Engineer: The target is the ribosomal subunit interface protein from Pseudomonadota.

Target sequence: MQIQLNTDRNIHGDDRMAEIARGIVTAGLGSLAGRLTRVEVHLQDVNGHKGGPDDIRCAMEARPEGLQPLSVTETAASVEAALKGATAKLRRVLESTFGKHDTRHPH

Starting minibinder: MSKAEEFKEALKEGLIEIGVSEEKAEQYLSSEVGENYFADMFERAKREGDEEEQELLIKQIMSWLSNRAEDAGERFTPEQKEKMKEFMRRLFQ

Predicted structure:
């Protein structure tokens, strides 16, 4: 699974931020990470001003193997909270999607 | 008419101008979450007149569109990328 990170200029998108995002996404997806080819992460400081609560928006686009891409978004007060919230939403969507496939046994 | 819908239609028009079929343009713009994210960022960068953010956003949108095309088995030529970036620069004026 490749993780691509894009940020606006108000968020430092350096190597440390990329490692934090990779860790959060990988941990939050667990075994589901092995079923994805790419996760694209977009971070935005929504207001662009210091001290605004709930001002970080994370959008994620994931490509499951053999399925249509899935997207989620989350807004939170910090980069880490936005990343964790978006990852949790993505996991739920993936679990629902794979759960529908797992309820039928073509054997 | 929401601003996100206006932004989606503008991107669709730009894709068609550079030679993408209407069907493929609609396919590339099927991610409501991604489109809402970029619509908000675009509106802020335009309102604030932040030229550096405008250029960063154009690069990010182009990369996002390129990923959507690759998912559909397509690839933009360098000429198409430059034309689309120029189209998006015009939207900030």
């Amino acid at each position: 699974m490749q993780i691509q990170l894009n940020t606006d200029r108000n968020i430092h998108g350096d190597d440390r931020m990329a490692e934090i995002a990779r860790g959060i996404v990988t941990a939050g997806l667990g075994s589901l990470a092995g079923r994805l080819t790419r996760v694209e992460v977009h971070l935005q400081d929504v207001n662009g001003h210091k001290g605004g609560p709930d001002d970080i928006r994370c959008a994620m686009e994931a490509r499951p193997e053999g399925l249509q891409p899935l997207s989620v978004t989350e807004t939170a007060a910090s980069v880490e909270a936005a990343l964790k919230g978006a990852t949790a939403k993505l996991r739920r969507v993936l679990e629902s999607t794979f759960g529908k496939h797992d309820t039928r046994h073509p054997h | 008419m929401s601003k996100a819908e206006e932004f989606k239609e503008a991107l669709k028009e730009g894709l068609i101008e550079i030679g993408v079929s209407e069907e493929k343009a609609e396919q590339y713009l099927s991610s409501e979450v991604g489109e809402n994210y970029f619509a908000d960022m675009f509106e802020r960068a335009k309102r604030e007149g932040d030229e550096e953010e405008q250029e960063l956003l154009i690069k990010q949108i182009m990369s996002w569109l390129s990923n959507r095309a690759e998912d559909a088995g397509e690839r933009f030529t360098p000429e198409q990328k430059e034309k689309m970036k120029e189209f998006m620069r015009r939207l900030f004026q």

All structures and binding effects here are computed rather than measured.

The first mutant changes binder Val33 to Ile and Tyr37 to Trp. Is that beneficial, detrimental or neutral?

Analyst: Neutral, by prediction, so the starting design remains the incumbent. Both positions lie in helix 3. Ile33 touches target Ser71 but loses Ala59. Trp37 reaches target Asn6 and Thr7 while giving up Gln44 and a hydrogen bond to the Leu43 backbone. Two salt bridges elsewhere also go, so gains and losses may cancel.

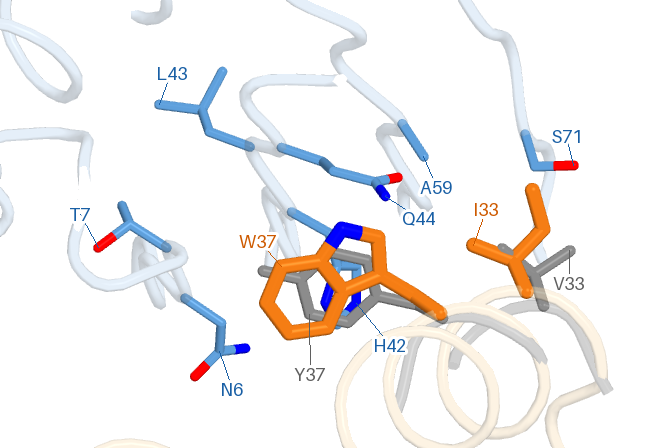
Tyr37 to Trp and Val33 to Ile, with the old binder laid onto the new pose, old side chains gray, new ones orange, and target residues including His42 and Ser71 blue. Throughout, dashed lines are the polar contacts of just the one model drawn; the text goes by what most predictions agree on, which may be fewer bonds.

Engineer: What would you anticipate from binder Tyr37 to Phe with Glu53 to Gln?

Analyst: A predicted improvement, and this becomes the incumbent. Without the hydroxyl, Phe37 loses the hydrogen bond to target Leu43, but stays against His42 and Gln44 and adds Asn6 and Thr7. In helix 4, Gln53 gives up the salt bridge to target Arg9, keeps the bond to its backbone and touches Asp8. Neither replacement can be credited alone.

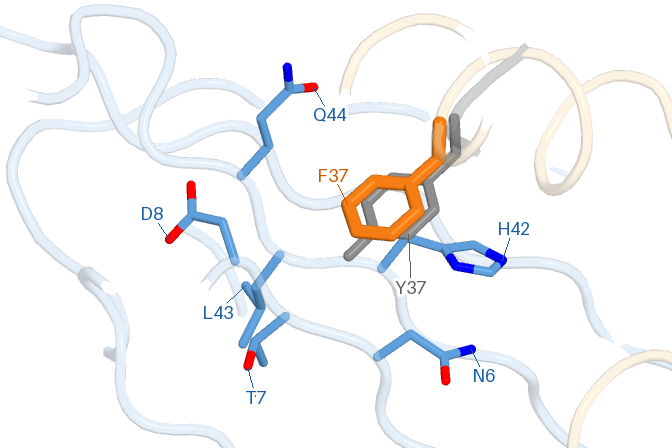
Tyr37 to Phe near target Asn6, His42 and Gln44, with the old binder laid onto the new pose.

Engineer: Is binder Glu52 to Arg expected to keep, gain or lose binding?

Analyst: It is expected to lose binding, so Glu52 stays. This helix 4 glutamate forms a salt bridge with target Arg9. Arginine puts two positive charges together instead, and they probably repel.

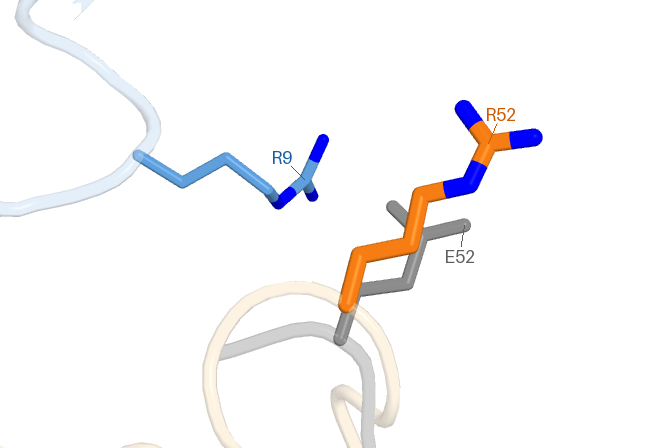
Glu52 to Arg beside target Arg9.

Engineer: If the incumbent acquires Gly34 to Met, which way does binding move?

Analyst: Upward in the prediction, and Met34 is carried forward. Glycine in helix 3 only grazes target His42, whereas methionine lies across His42, Ala59, Glu61 and Ser71, plausibly filling a gap over the strands. The pose also shifts: binder Phe37 leaves target Asn6 and Thr7 for Arg57 and Ala59, and binder Val33 reaches target Val72.

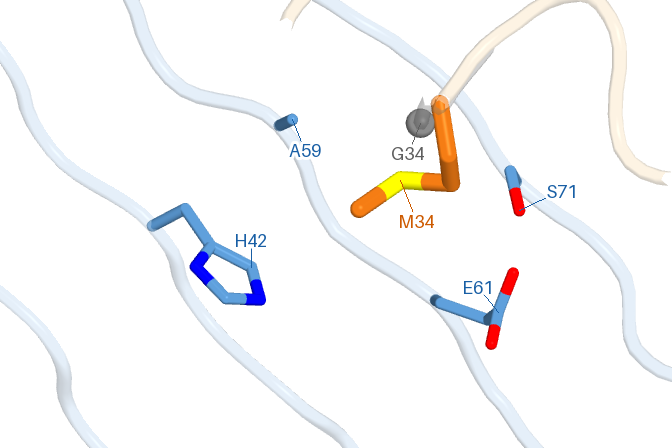
Gly34 to Met with target His42, Ala59, Glu61 and Ser71, the old binder overlaid on the new pose.

Engineer: Which label fits binder Asp71 to Gly: beneficial, detrimental or neutral?

Analyst: Neutral, as computed, and the incumbent keeps Asp71. This helix 4 aspartate pairs with target Arg38 and Arg63, while glycine hardly reaches the latter. Those salt bridges seem to add little, perhaps because water competes for the charges.

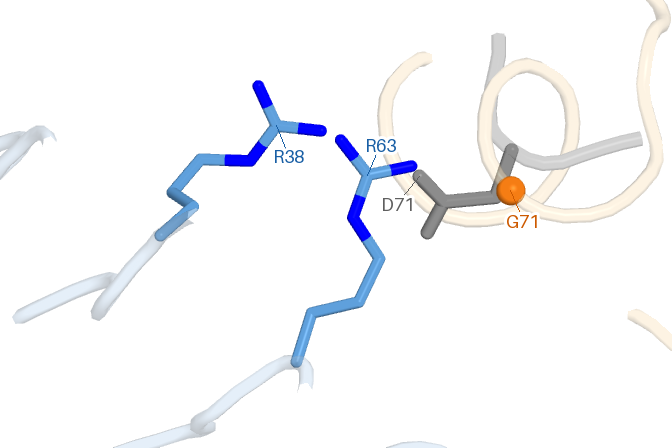
Asp71 to Gly near target Arg38 and Arg63.

Engineer: What do you anticipate for binder Met34 to Lys with Arg68 to Val?

Analyst: A large predicted decline, and neither is kept. The mutant cannot be placed reliably on the target, so its contacts are unknown. Lysine brings a charge to the site methionine filled, and valine in helix 4 cannot reproduce Arg68's salt bridge to target Glu61. Either could be responsible.

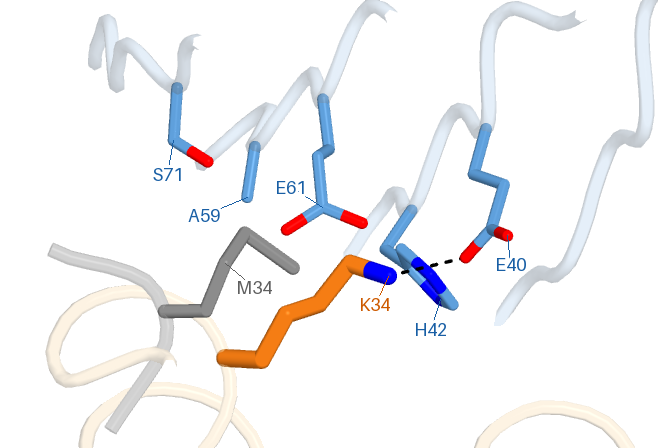
Met34 to Lys with target Glu40, His42, Ala59, Glu61 and Ser71.

Engineer: Would binder Phe37 to Asp with Asn67 to Gln keep, gain or lose binding?

Analyst: It is predicted to lose a great deal, so the incumbent stands. Asp37 makes hydrogen bonds to target His42 and Gln44 and a salt bridge to Arg57, but these may not repay the cost of removing a ring and stripping water from a charge. In helix 4, Gln67 loses the asparagine's hydrogen bonds to target Gln4 and Glu40, which could also contribute.

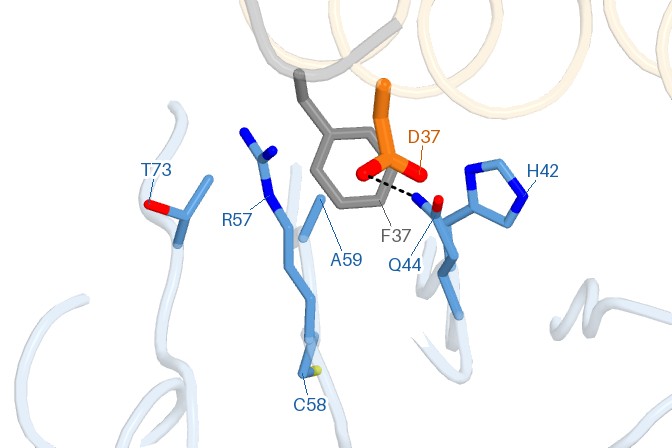
Phe37 to Asp among target His42, Gln44, Arg57 and Ala59.

Engineer: Suppose the incumbent takes Val33 to Ile alone. Where does binding go?

Analyst: Upward, as modelled, making this the incumbent. Both side chains rest on target Ser71 and Val72, and binder Phe37 loses its contact with target Thr73. The extra carbon might fit a little more snugly, but the contacts do not explain the gain.

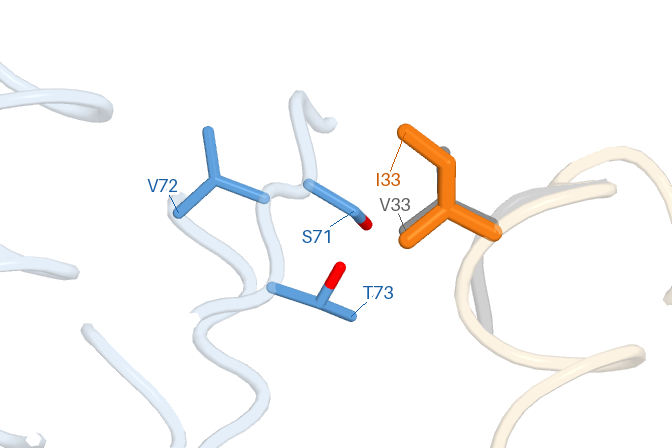
Val33 to Ile beside target Ser71, Val72 and Thr73.

Engineer: Is binder Ile33 to Ala beneficial, detrimental or neutral?

Analyst: Detrimental, by prediction, so Ile33 stays. Alanine still touches target Ser71 but no longer Val72, suggesting that a methyl group is too small to cover this strand.

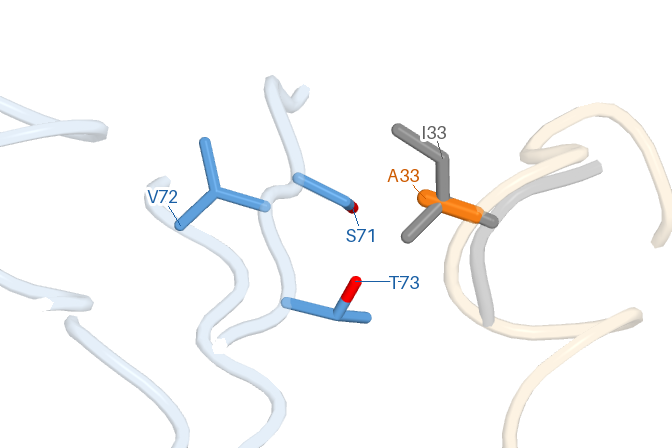
Ile33 to Ala beside target Ser71, Val72 and Thr73.

Engineer: What outcome would you expect from binder Leu57 to Tyr?

Analyst: A computed decline, and it is dropped. Leu57, in helix 4, has no consistent contact with the target. Tyrosine reaches target Asp8, but binder Met34 loses its packing against target His42, as does binder Asp50 against target Arg9. The bulky ring may unsettle more useful contacts than it adds.

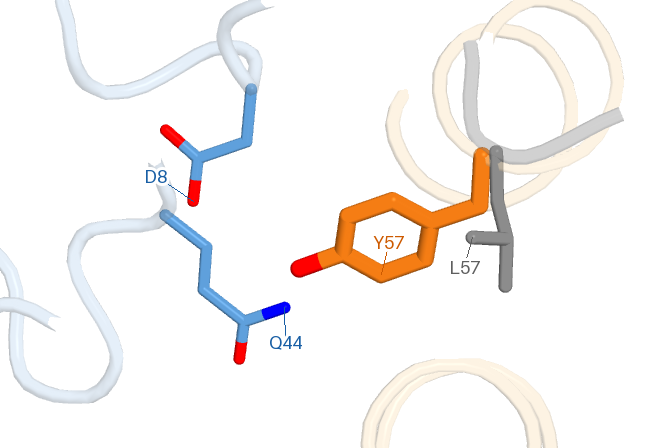
Leu57 to Tyr near target Asp8 and Gln44.

Engineer: Does binder Met41 to Ile keep, gain or lose binding?

Analyst: It is expected to lose binding, so Met41 remains in helix 3. Both residues lie against target Gln44, and the contacts offer no clear cause. Branched isoleucine may simply fit less well than flexible methionine.

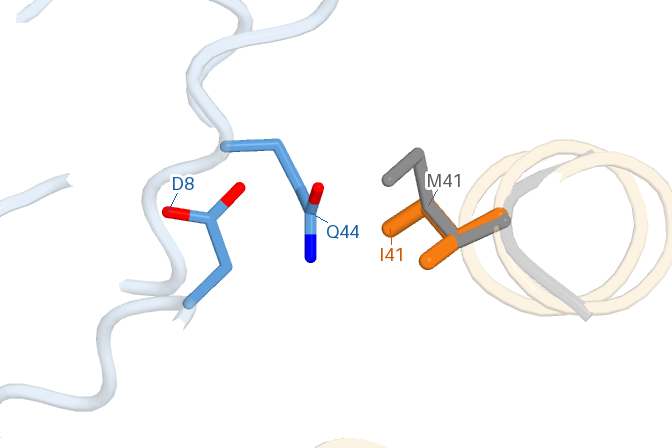
Met41 to Ile near target Asp8 and Gln44.

Engineer: Which direction would binding take with Ser31 to Glu in the incumbent?

Analyst: Sharply downward in the prediction, so Ser31 is retained. Either residue in this loop forms a hydrogen bond with target Ser71, but glutamate also brings a negative charge close to target Glu61. Repulsion is the likely cause.

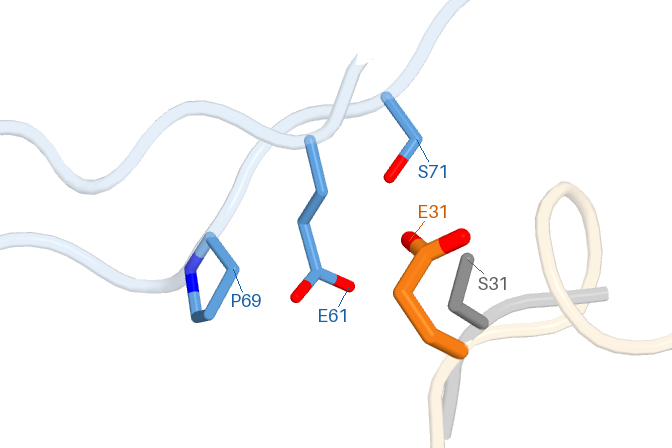
Ser31 to Glu with target Glu61, Pro69 and Ser71.

Engineer: How would you label binder Gln60 to Asn with Ser63 to Arg?

Analyst: Beneficial, as computed, and both helix 4 replacements join the incumbent. Asn60 keeps the contact with target Asn6 and the hydrogen bond to the Thr7 backbone, though it loses one to His42. Where serine only brushed target Gln4 and Asn6, binder Arg63 lies against the first and hydrogen-bonds to the second. That longer reach may help, but the two replacements cannot be separated.

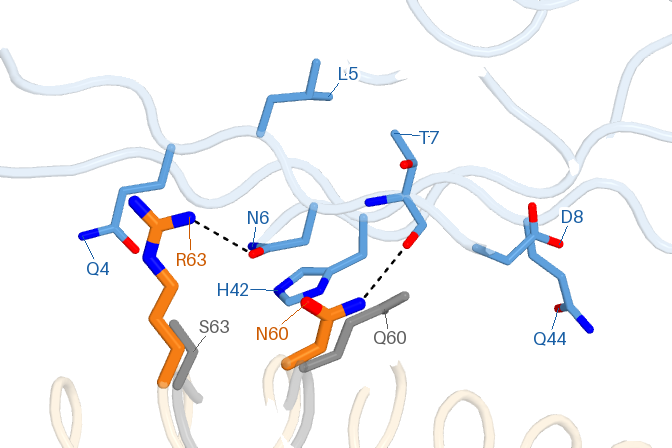
Gln60 to Asn and Ser63 to Arg with target Gln4, Asn6, Thr7 and His42.

Engineer: What would you anticipate from returning binder Ile33 to Val?

Analyst: Essentially no predicted change, so the incumbent keeps Ile33. Both residues now cover target Ser71, Val72 and Thr73. Isoleucine's earlier advantage may depend on the surrounding sequence and should not be read as a firm preference.

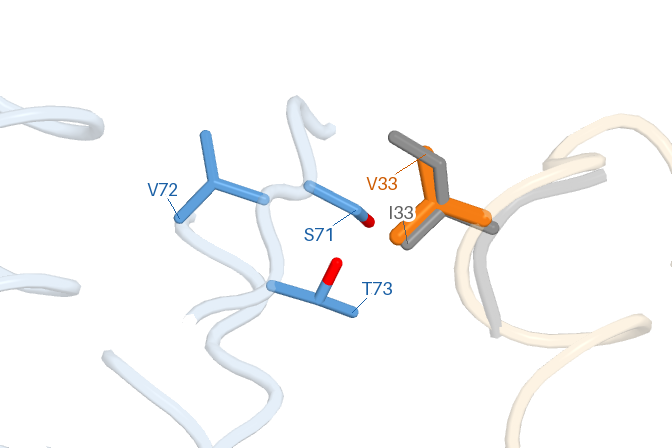
Ile33 to Val beside target Ser71, Val72 and Thr73.

Engineer: Should binder Met34 to Ala keep, gain or lose binding?

Analyst: It is predicted to lose heavily, and Met34 stays. Methionine spans target His42, Ala59, Glu61 and Ser71, while alanine makes no lasting contact. Together with the glycine comparison, this suggests the site needs a side chain long enough to reach the sheet.

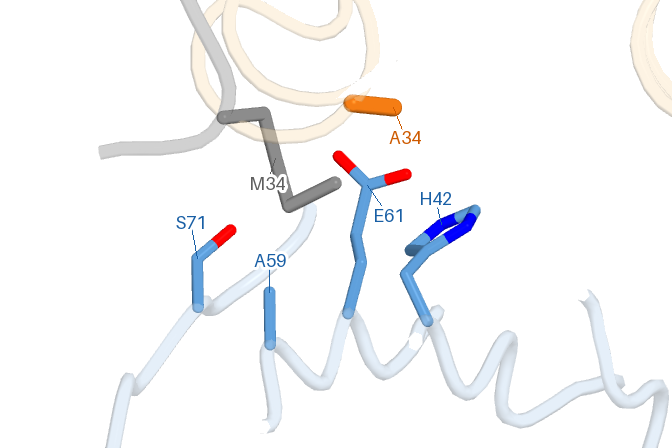
Met34 to Ala with target His42, Ala59, Glu61 and Ser71.

Engineer: If the incumbent acquires Leu56 to Gln and Asn67 to Gln, which way does binding move?

Analyst: Downward, as modelled, and neither is adopted. In helix 4, Gln56 holds on to target Asp8 but loses leucine's contact with Arg9. Gln67 still touches target Arg38 and Glu40, yet again lacks the hydrogen bonds to Gln4 and Glu40. Both mutants containing Gln67 fare worse, although neither isolates it.

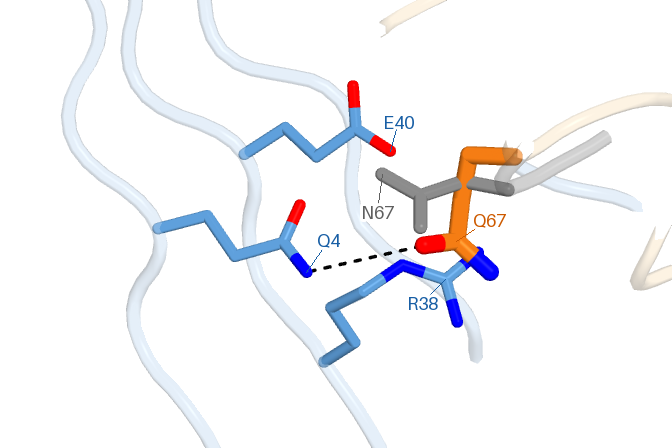
Asn67 to Gln near target Gln4, Arg38 and Glu40.

Engineer: Is binder Glu48 to Lys beneficial, detrimental or neutral?

Analyst: Neutral in the prediction, leaving the incumbent unchanged. Neither residue at this helix 3 position consistently touches the target, which probably explains why reversing the charge is tolerated.

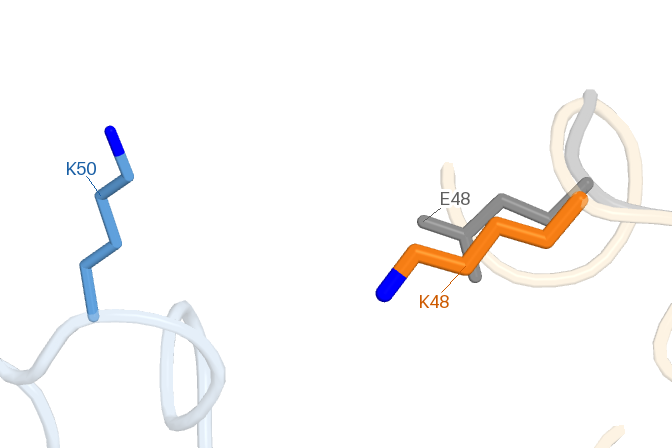
Glu48 to Lys with target Lys50.

Engineer: What do you expect from binder Ile33 to Phe with Phe37 to His?

Analyst: A steep predicted decline, so both are discarded. Phe33 touches the same target residues as isoleucine. His37 keeps target His42, Gln44 and Ala59 but loses Arg57, and binder Met34 comes away from target Ser71. Excess bulk at 33, a smaller and more polar ring at 37, or both could be the cause.

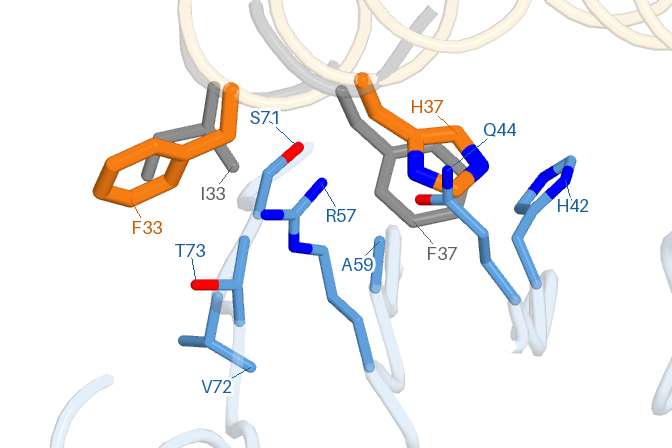
Phe37 to His and Ile33 to Phe with target His42, Arg57, Ser71 and Val72.

Engineer: Which design comes out best overall?

Analyst: The one carrying Val33 to Ile, Gly34 to Met, Tyr37 to Phe, Glu53 to Gln, Gln60 to Asn and Ser63 to Arg. It is predicted to bind far better than the start, and its interface is modelled with confidence.

Its sequence: MSKAEEFKEALKEGLIEIGVSEEKAEQYLSSEIMENFFADMFERAKREGDEEQQELLIKNIMRWLSNRAEDAGERFTPEQKEKMKEFMRRLFQ

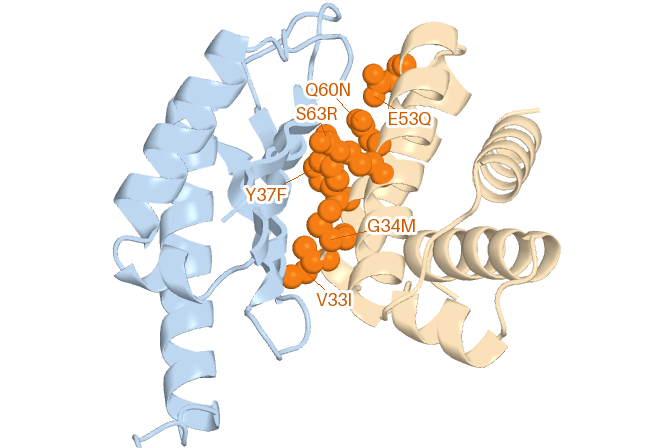
The whole final complex, with the target pale blue, the binder pale orange and side chains that differ from the start as orange spheres.

Engineer: What does this target want from a binder?

Analyst: The predictions favor nonpolar side chains from helix 3 laid across the target's strands. The clearest case is binder position 34, where long, uncharged methionine covers target His42, Ala59, Glu61 and Ser71. Position 33 suits isoleucine or valine against target Ser71 and Val72, and position 41 prefers methionine to isoleucine beside target Gln44. Phenylalanine is favored at 37, though that evidence comes only from paired replacements.

Helix 4 supplies a more polar set of contacts. The predictions favor a negative charge at binder position 52, facing target Arg9. The best design also sets Gln53 and Leu56 against target Asp8 and Arg9, and uses Asn60, Arg63 and Asn67 for hydrogen bonds along the target strand from Gln4 to Thr7, although their individual contributions are unresolved.

In the binder, the predictions argue against placing a like charge beside target Arg9 or Glu61, shrinking position 33 or 34 to alanine, or putting tyrosine at 57. Aspartate or histidine at 37 and glutamine at 67 are also suspect. Positions 48 and 71 appear more forgiving, so preserving the packing over the sheet takes priority over keeping every salt bridge.